# Side-chain changes in a nanobody designed against a RelE/ParE toxin

Target, a bacterial type II toxin-antitoxin system RelE/ParE family toxin: MRVFLNKWFCRWTKDERVPAATIWAVAEEVVAGNVEADLGGLLFKKRIPRQGEGKRSGYRVLVGFQKQGSNRVVFLYAFSKNQQANITTKERKALQLVAQAFLEATSEQLGQLLLKKEYMEIFENERDS

Starting nanobody: QVQLQESGGGLVQAGGSLRLSCTTSGFTFSTSGVSWFRQAPGEEREFVGAIAPATGKTDYADSVKGRFTISRDNAKNTFYLQMNSLKTEDTAVYYCARLYLSQSSGLSFVWGQGTQVTVSS

This is the structural model for those sequences.
């Protein structure tokens, strides 16, 4: 499993103080089929628990994944239920296209996206020792 | 700020062809390519097609699939909608749109001004 964040989502995780380990765990759940909704077009909605004092509404994240595909999971957008109830049909269509394009990208195309910092790869926190 | 301007609309006979242009400017807050929508009088805006910015992957509404083609000229920051085998049902104002992400506003579209396409029988 390889996990990617687009530039906006990466900034969002820093602003909301969502750890990379939490994002990785959500990606594992999406691969396992544990999602809030299948939005079609390889796009899924998943709830993330919100860290903080007394806040109980979670975040919703929009994640691209293809079962019989590239073993890539891509995080594209996030919102809280207080901010909006759901995305619009137009937004869903745009995000579906982005998800499909990313998931079907060649290794060269993916390398260009990472080099231009349009996306960032994160890794399971196995880390320092 | 991202700005979009459509051009190339006009009057064309059924069965004819027309090419629309969408010129983009401003630096990006978009994580998607350009989408084309259309709006007939009294109707909501309808999805026509879209193109991903990096891969060039396209998607089309069923009503235009096989007749419309989206392409890009990277040197001109311009996207095209080639419309072939036009029908009177294709009469609408055509918009290009780009997905915009803002830390304050969240996910939204930035729309162009629109260009009228009229298909006569």
């Amino acid at each position: 499993m390889r996990v990617f964040l687009n530039k906006w989502f990466c900034r969002w995780t820093k602003d909301e103080r969502v750890p990379a380990a939490t994002i990785w765990a959500v990606a594992e759940e999406v691969v396992a089929g544990n999602v809030e909704a299948d939005l079609g077009g390889l796009l899924f909605k998943k709830r993330i628990p919100r860290q903080g004092e007394g806040k109980r509404s979670g975040y919703r994240v929009l994640v691209g994944f293809q079962k019989q595909g590239s073993n890539r999971v891509v995080f594209l957008y996030a919102f809280s239920k207080n901010q909006q109830a759901n995305i619009t049909t137009k937004e869903r269509k745009a995000l579906q296209l982005v998800a499909q394009a990313f998931l079907e990208a060649t290794s060269e195309q993916l390398g260009q996206l990472l080099l231009k910092k349009e996306y960032m790869e994160i890794f399971e926190n196995e880390r320092d020792s | 700020q991202v700005q979009l301007q459509e051009s190339g609309g006009g009057l064309v006979q059924a069965g004819g062809s027309l090419r629309l242009s969408c010129t983009t400017s401003g630096f990006t807050f978009s994580t998607s390519g350009v989408s084309w929508f259309r709006q007939a009088p009294g109707e909501e805006r309808e999805f026509v097609g879209a193109i991903a910015p990096a891969t060039g992957k396209t998607d089309y509404a069923d009503s235009v699939k096989g007749r419309f083609t989206i392409s890009r000229d990277n040197a001109k920051n311009t996207f095209y909608l080639q419309m072939n085998s036009l029908k009177t049902e294709d009469t609408a104002v055509y918009y290009c749109a780009r997905l915009y992400l803002s830390q304050s506003s969240g996910l939204s579209f930035v729309w162009g001004q629109g260009t009228q396409v009229t298909v006569s029988s």

The site centers on the toxin's helix from Lys90 to Glu104. The nanobody's CDR2 loop lies toward the Glu104 end, while CDR3 covers the other end and reaches toxin Trp8, Arg11 and Tyr77. Numbering is sequential along each chain, not by an antibody scheme. All structures and statements about binding come from computation, not measurement.

## Trial 1: Gly106Thr

Gly106Thr in CDR3 is predicted to diminish binding relative to the start. The glycine only grazes toxin Tyr77, and the mutant cannot be placed reliably, so the contacts leave the cause open.

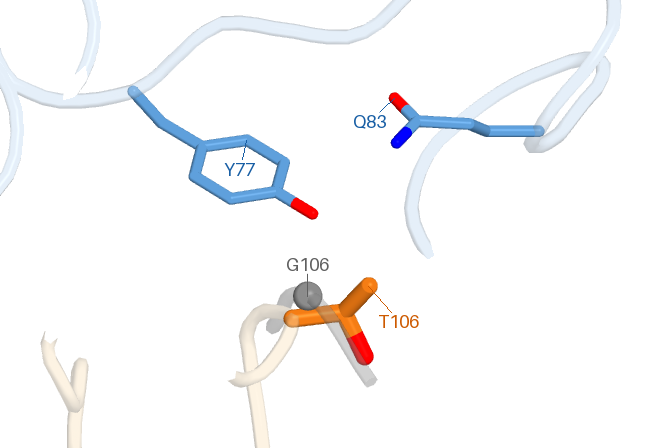
Gly106Thr near toxin Tyr77 and Gln83, with the old residue gray, the new one orange and target residues blue. Throughout, dashed lines are the polar contacts of just the one model drawn; only those that persist from model to model count as bonds in the text.

## Trial 2: Ser32Phe + Phe109Asp

The calculation disfavors Ser32Phe + Phe109Asp, and the starting design stays. Ser32 in CDR1 brushes toxin Val98, while Phe109 in CDR3 rests against toxin Lys90, Glu91 and Ala94. No dependable structure emerges. Crowding at position 32 or repulsion between the aspartate and toxin Glu91 could be responsible.

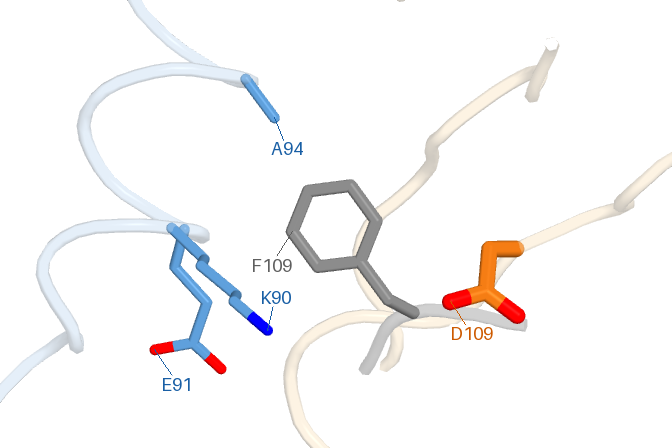
Phe109Asp beside toxin Lys90, Glu91 and Ala94.

## Trial 3: Gly33Pro

Gly33Pro in CDR1 is predicted to boost binding greatly and is carried forward. Glycine has no lasting contact, whereas proline sits against toxin Ala94 and Val98, plausibly filling a nonpolar gap and stiffening the loop. Nanobody Ser30 gains a hydrogen bond to toxin Glu118, and nanobody Phe47 and Asp59 engage toxin Lys93, although Leu107 loses toxin Leu95.

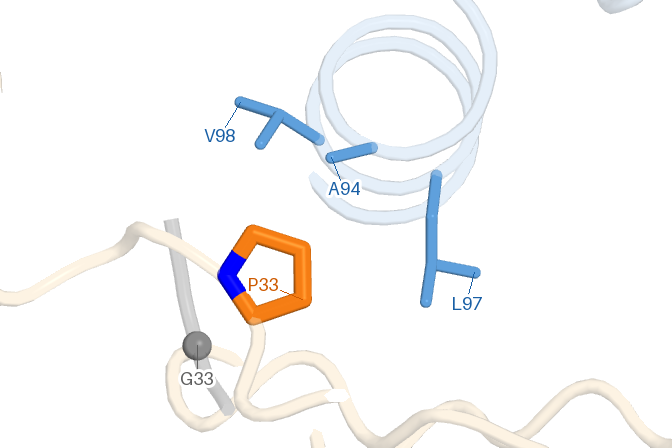
Gly33Pro with toxin Ala94, Leu97 and Val98.

## Trial 4: Leu107Met + Phe109Lys

Against the best design so far, Leu107Met + Phe109Lys is predicted to destabilize the complex severely. Both original CDR3 residues touch toxin Glu91, and Leu107 also holds toxin Tyr77. The mutant's placement is uncertain. Lysine may sit poorly near toxin Lys90, but the two mutations cannot be separated.

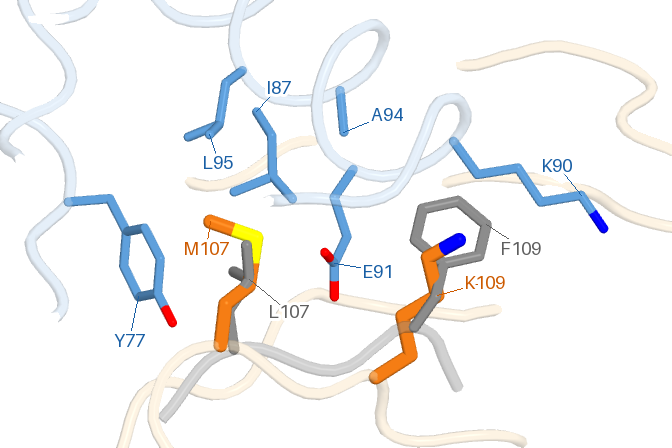
Leu107Met + Phe109Lys among toxin Tyr77, Lys90, Glu91 and Leu95.

## Trial 5: Ser30Glu + Lys57Pro + Leu107Phe

Ser30Glu + Lys57Pro + Leu107Phe is strongly disfavored by the calculation. Glu30 trades toxin Glu118 for a salt bridge to toxin Lys116. Pro57 in CDR2 loses toxin Leu97 and Glu104, and Phe107 reaches toxin Leu95 but loses the backbone hydrogen bond to toxin Tyr77. Nanobody Ala54 and Thr55 also shed contacts, suggesting that proline distorts CDR2, though its effect is not isolated.

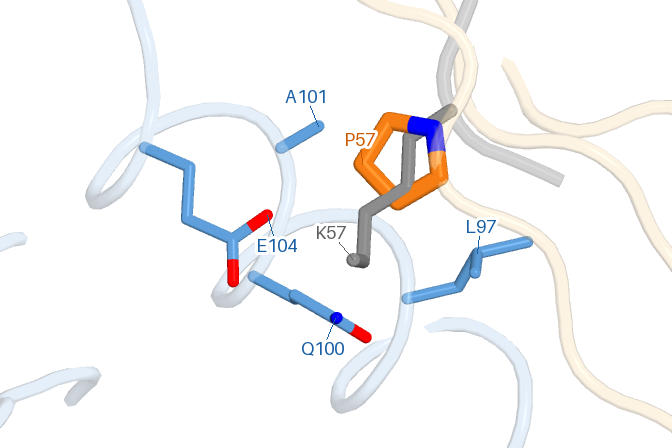
Lys57Pro facing toxin Leu97, Gln100, Ala101 and Glu104.

## Trial 6: Ser30Tyr + Gln103Glu + Leu107Arg

Ser30Tyr + Gln103Glu + Leu107Arg leaves predicted binding about the same and is not kept. Arg107 forms a salt bridge with toxin Glu91 and hydrogen bonds to toxin Gln84, Ala85 and Asn86. However, Glu103 in CDR3 gives up toxin Trp8 and Arg11, and Tyr30 touches toxin Glu118 without a hydrogen bond. Gains and losses may cancel.

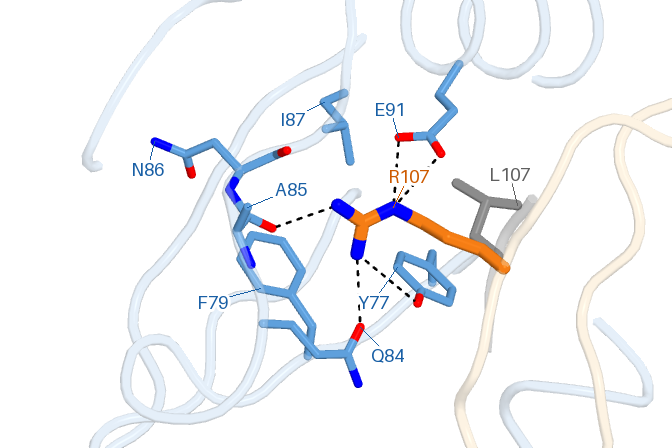
Leu107Arg with toxin Tyr77, Gln84, Ala85, Asn86 and Glu91.

## Trial 7: Ser30Asp + Leu101Gln

Ser30Asp + Leu101Gln is predicted to stabilize the complex and becomes the best design so far. In CDR3, Gln101 keeps toxin Trp8 and exchanges contact with toxin Tyr77 for hydrogen bonds to toxin Asn6 and the Leu76 backbone. In CDR1, Asp30 and Thr31 make backbone hydrogen bonds to toxin Glu118, and Phe29 settles against toxin Lys7 and Trp8.

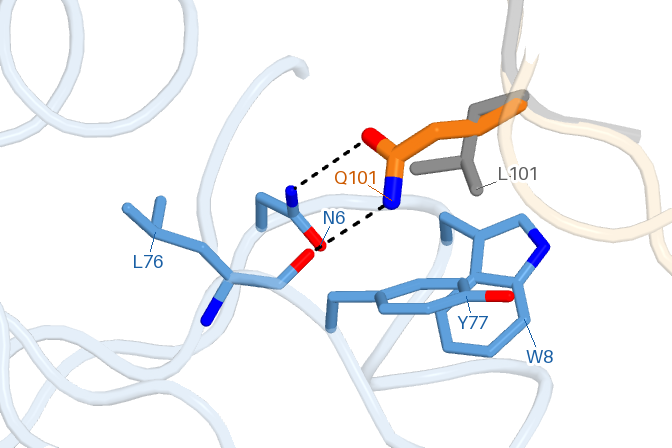
Leu101Gln beside toxin Asn6, Trp8, Leu76 and Tyr77.

## Trial 8: Gln101Leu

The reversal Gln101Leu is neutral in the calculation, so glutamine stays. Leucine loses both hydrogen bonds but recovers toxin Tyr77. Nonpolar contact apparently serves equally well here, which points to Ser30Asp as the likelier source of the preceding gain.

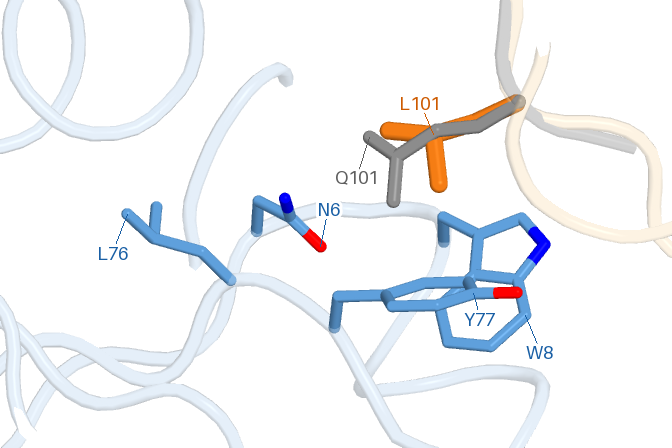
Gln101Leu with toxin Asn6, Trp8, Leu76 and Tyr77.

## Trial 9: Leu107Ile

Predicted binding hardly moves with Leu107Ile, and leucine remains. Isoleucine drops toxin Glu91 but keeps toxin Tyr77 and Leu95, along with the backbone hydrogen bond, so the isomers seem to fill the same role.

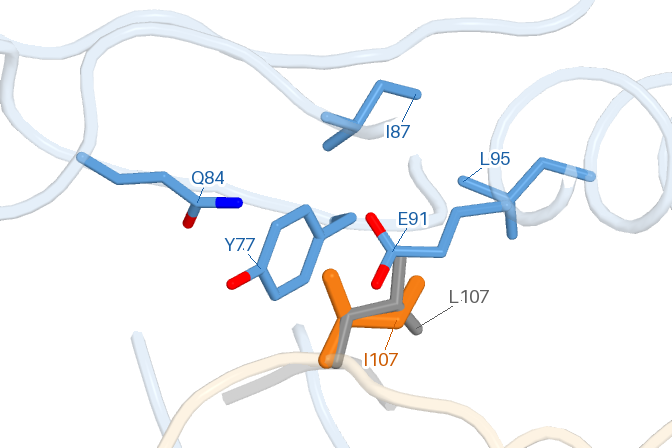
Leu107Ile near toxin Tyr77, Glu91 and Leu95.

## Trial 10: Phe29Ser + Asp30Ser + Phe109Leu

The calculation favors Phe29Ser + Asp30Ser + Phe109Leu, and all three are carried forward. Position 29 leaves toxin Lys7 and Trp8, and both serines hydrogen-bond to toxin Glu118, whose carboxylate suits hydroxyl donors. Nanobody Thr28 gains a backbone hydrogen bond to toxin Lys7. The smaller Leu109 retains toxin Lys90 but releases Glu91 and Ala94. No single mutation can be credited.

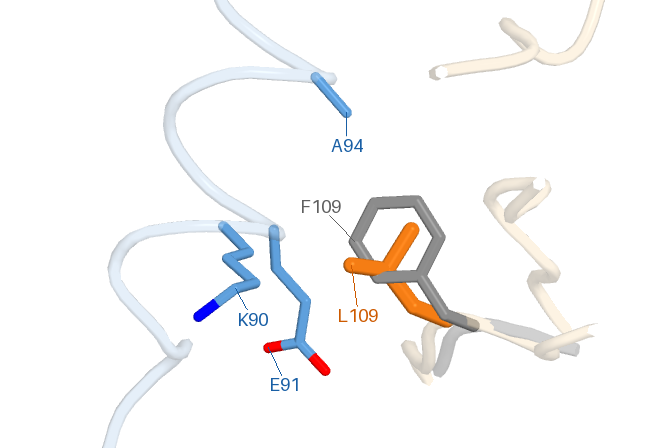
Phe109Leu alongside toxin Lys90, Glu91 and Ala94.

## Trial 11: Lys57Arg + Gln103Leu

With Lys57Arg + Gln103Leu, computed stability is essentially unchanged, and neither is adopted. Arg57 preserves the salt bridge to toxin Glu104 and adds a hydrogen bond to toxin Gln100. Leu103 swaps a hydrogen bond to the toxin's Trp8 backbone for contact with its Trp12. The new contacts bring no evident net benefit.

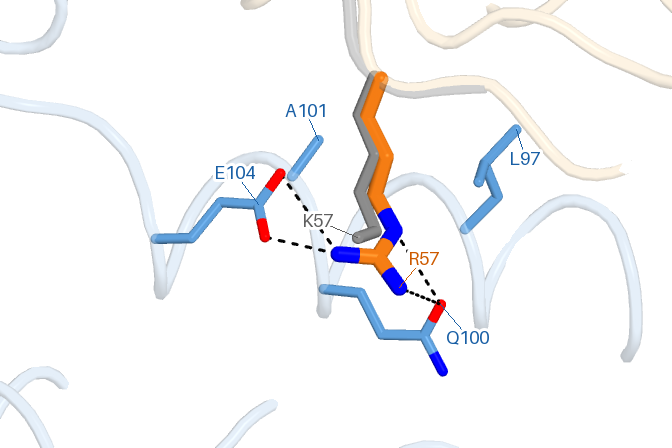
Lys57Arg facing toxin Leu97, Gln100, Ala101 and Glu104.

## Trial 12: Gln101Asp + Ser108Val

Gln101Asp + Ser108Val is predicted to diminish binding. Asp101 still touches toxin Trp8 but loses the hydrogen bonds to toxin Asn6 and Leu76, and nanobody Ser102 and Gln103 lose their hold on that tryptophan. Position 108 only skims toxin Glu91 either way. Aspartate is the likelier cause, being short, charged and unable to donate hydrogen bonds as an amide does, but it is not tested alone.

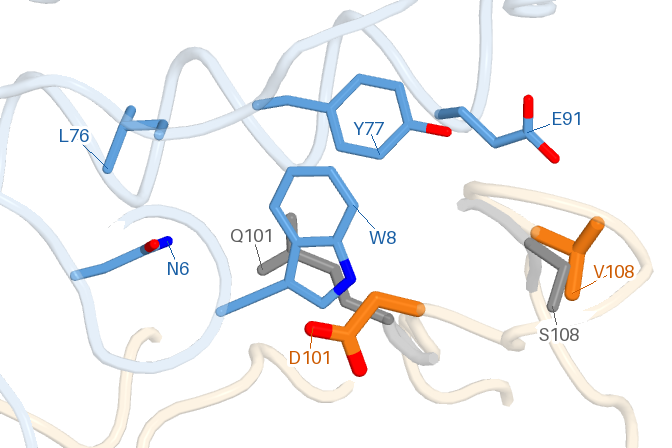
Gln101Asp + Ser108Val with toxin Asn6, Trp8, Leu76 and Glu91.

## Trial 13: Lys57Leu

Lys57Leu is neither favored nor disfavored by the calculation, so lysine stays. Leucine loses the salt bridge to toxin Glu104 yet still lies against toxin Leu97, Gln100 and Ala101. Lysine's hydrocarbon stem may therefore matter more than its charge.

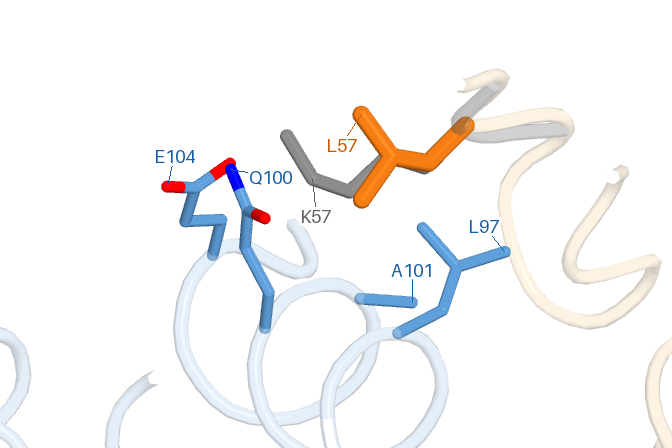
Lys57Leu beside toxin Leu97, Gln100, Ala101 and Glu104.

## Trial 14: Gln103Ile

Gln103Ile has little effect on predicted binding and is set aside. Like leucine, isoleucine keeps toxin Trp8 and Arg11 and adds Trp12, which may offset glutamine's lost hydrogen bond to the toxin backbone.

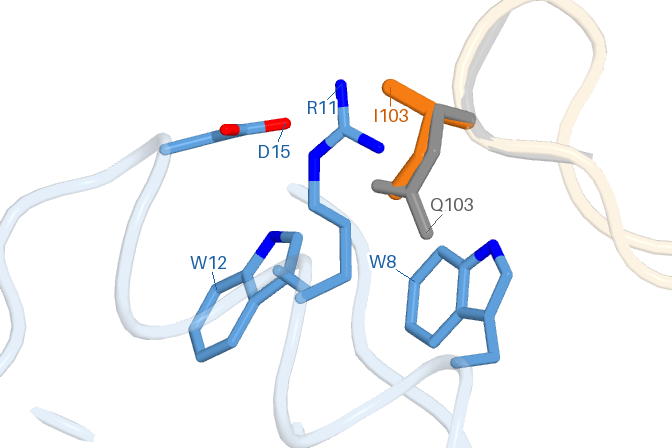
Gln103Ile among toxin Trp8, Arg11, Trp12 and Asp15.

## Trial 15: Gln101Leu

Applied to the design from trial 10, Gln101Leu again leaves the modelled complex about as stable, and glutamine is retained. Contact with toxin Tyr77 once more replaces the hydrogen bonds to toxin Asn6 and Leu76, apparently an even trade.

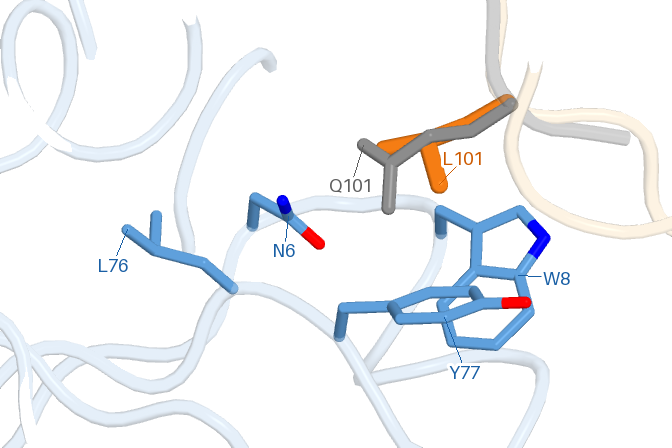
Gln101Leu near toxin Asn6, Trp8, Leu76 and Tyr77.

## Trial 16: Gly106Met

The calculation is indifferent to Gly106Met, which is not kept. Methionine brushes toxin Tyr77, as glycine does, and also toxin Gln83. Size alone thus seems not to explain the threonine result. Branching close to the backbone might, although the surrounding design also differs between the two trials.

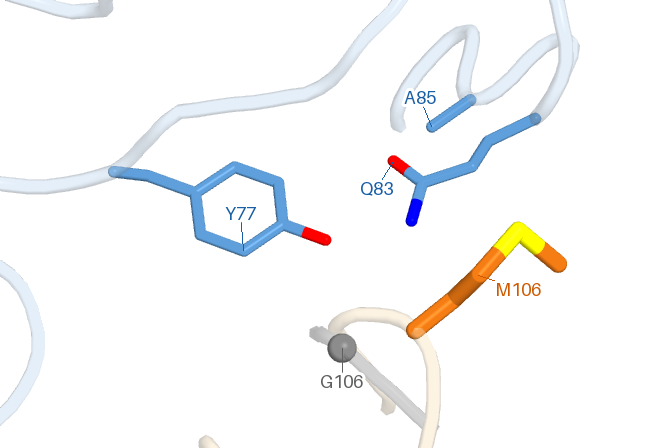
Gly106Met with toxin Tyr77, Gln83 and Ala85.

## Trial 17: Leu107Ile

Repeated on the best design so far, Leu107Ile makes no appreciable difference to predicted binding, and leucine stays. Isoleucine loses toxin Ile87 and Glu91 but holds toxin Tyr77 and Leu95, which appear sufficient together with the backbone hydrogen bond.

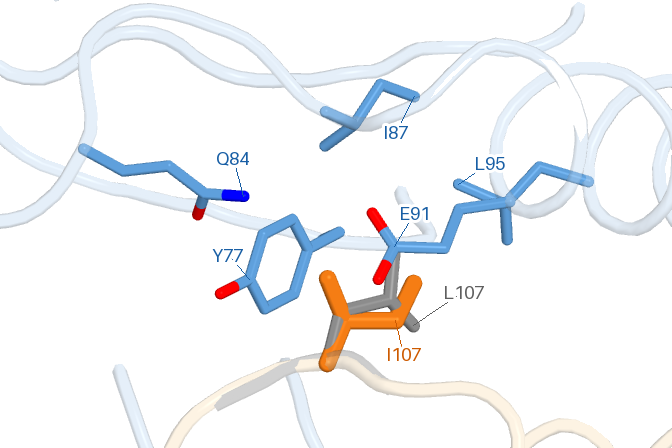
Leu107Ile among toxin Tyr77, Ile87, Glu91 and Leu95.

## Trial 18: Ser30Thr

Ser30Thr is predicted to bind about equally well and is not adopted. Threonine keeps serine's hydrogen bond to toxin Glu118 and adds one through the backbone. Their shared hydroxyl probably makes them interchangeable.

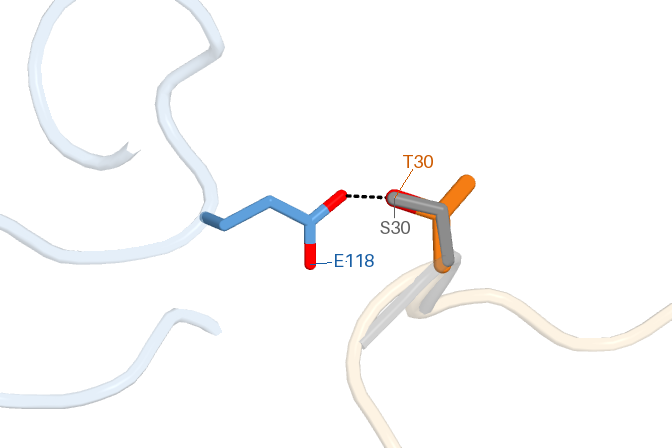
Ser30Thr next to toxin Glu118.

## The resulting design

The best design overall comes from trial 10 and is predicted to bind far better than the start. It carries Phe29Ser + Gly33Pro + Leu101Gln + Phe109Leu, with position 30 back at serine.

Final nanobody: QVQLQESGGGLVQAGGSLRLSCTTSGFTSSTSPVSWFRQAPGEEREFVGAIAPATGKTDYADSVKGRFTISRDNAKNTFYLQMNSLKTEDTAVYYCARLYQSQSSGLSLVWGQGTQVTVSS

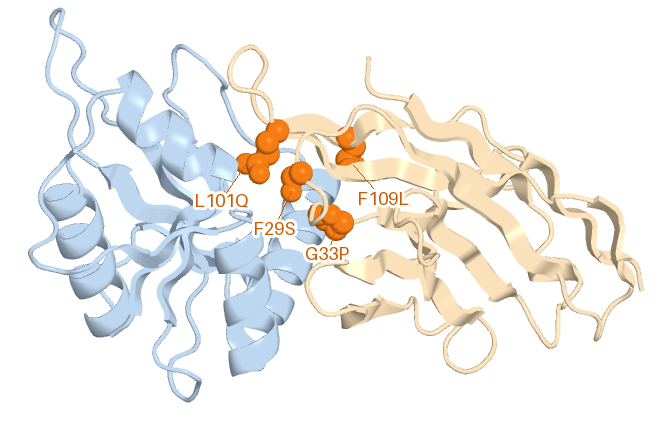
The whole final complex, with the toxin pale blue, the nanobody pale orange and side chains that differ from the start as orange spheres.

## What this target wants from a binder

The predictions favor close nonpolar contact along the toxin's Lys90 to Glu104 helix. The clearest preference is proline at nanobody position 33, against toxin Ala94 and Val98, the only mutation to give a large gain alone. Further along the helix, nanobody position 57 accepts lysine, arginine or leucine, all of which offer a hydrocarbon surface, and its salt bridge appears optional. Near toxin Lys90, the favored designs have leucine or phenylalanine at nanobody position 109.

Around toxin Glu118, the best design places small hydroxyl side chains at nanobody positions 29 to 31, although aspartate at 30 also appears in a favored variant. CDR3 covers toxin Trp8 and Tyr77 with some latitude: glutamine or leucine at 101, glutamine, leucine or isoleucine at 103, and leucine or isoleucine at 107.

The predictions argue against threonine at nanobody position 106. They also caution against charge at 109, proline at 57, aspartate at 101, and methionine or phenylalanine at 107, with less certainty because these occur only alongside other mutations. An added hydrogen bond does not by itself ensure better predicted binding, and is best weighed against the contacts it displaces.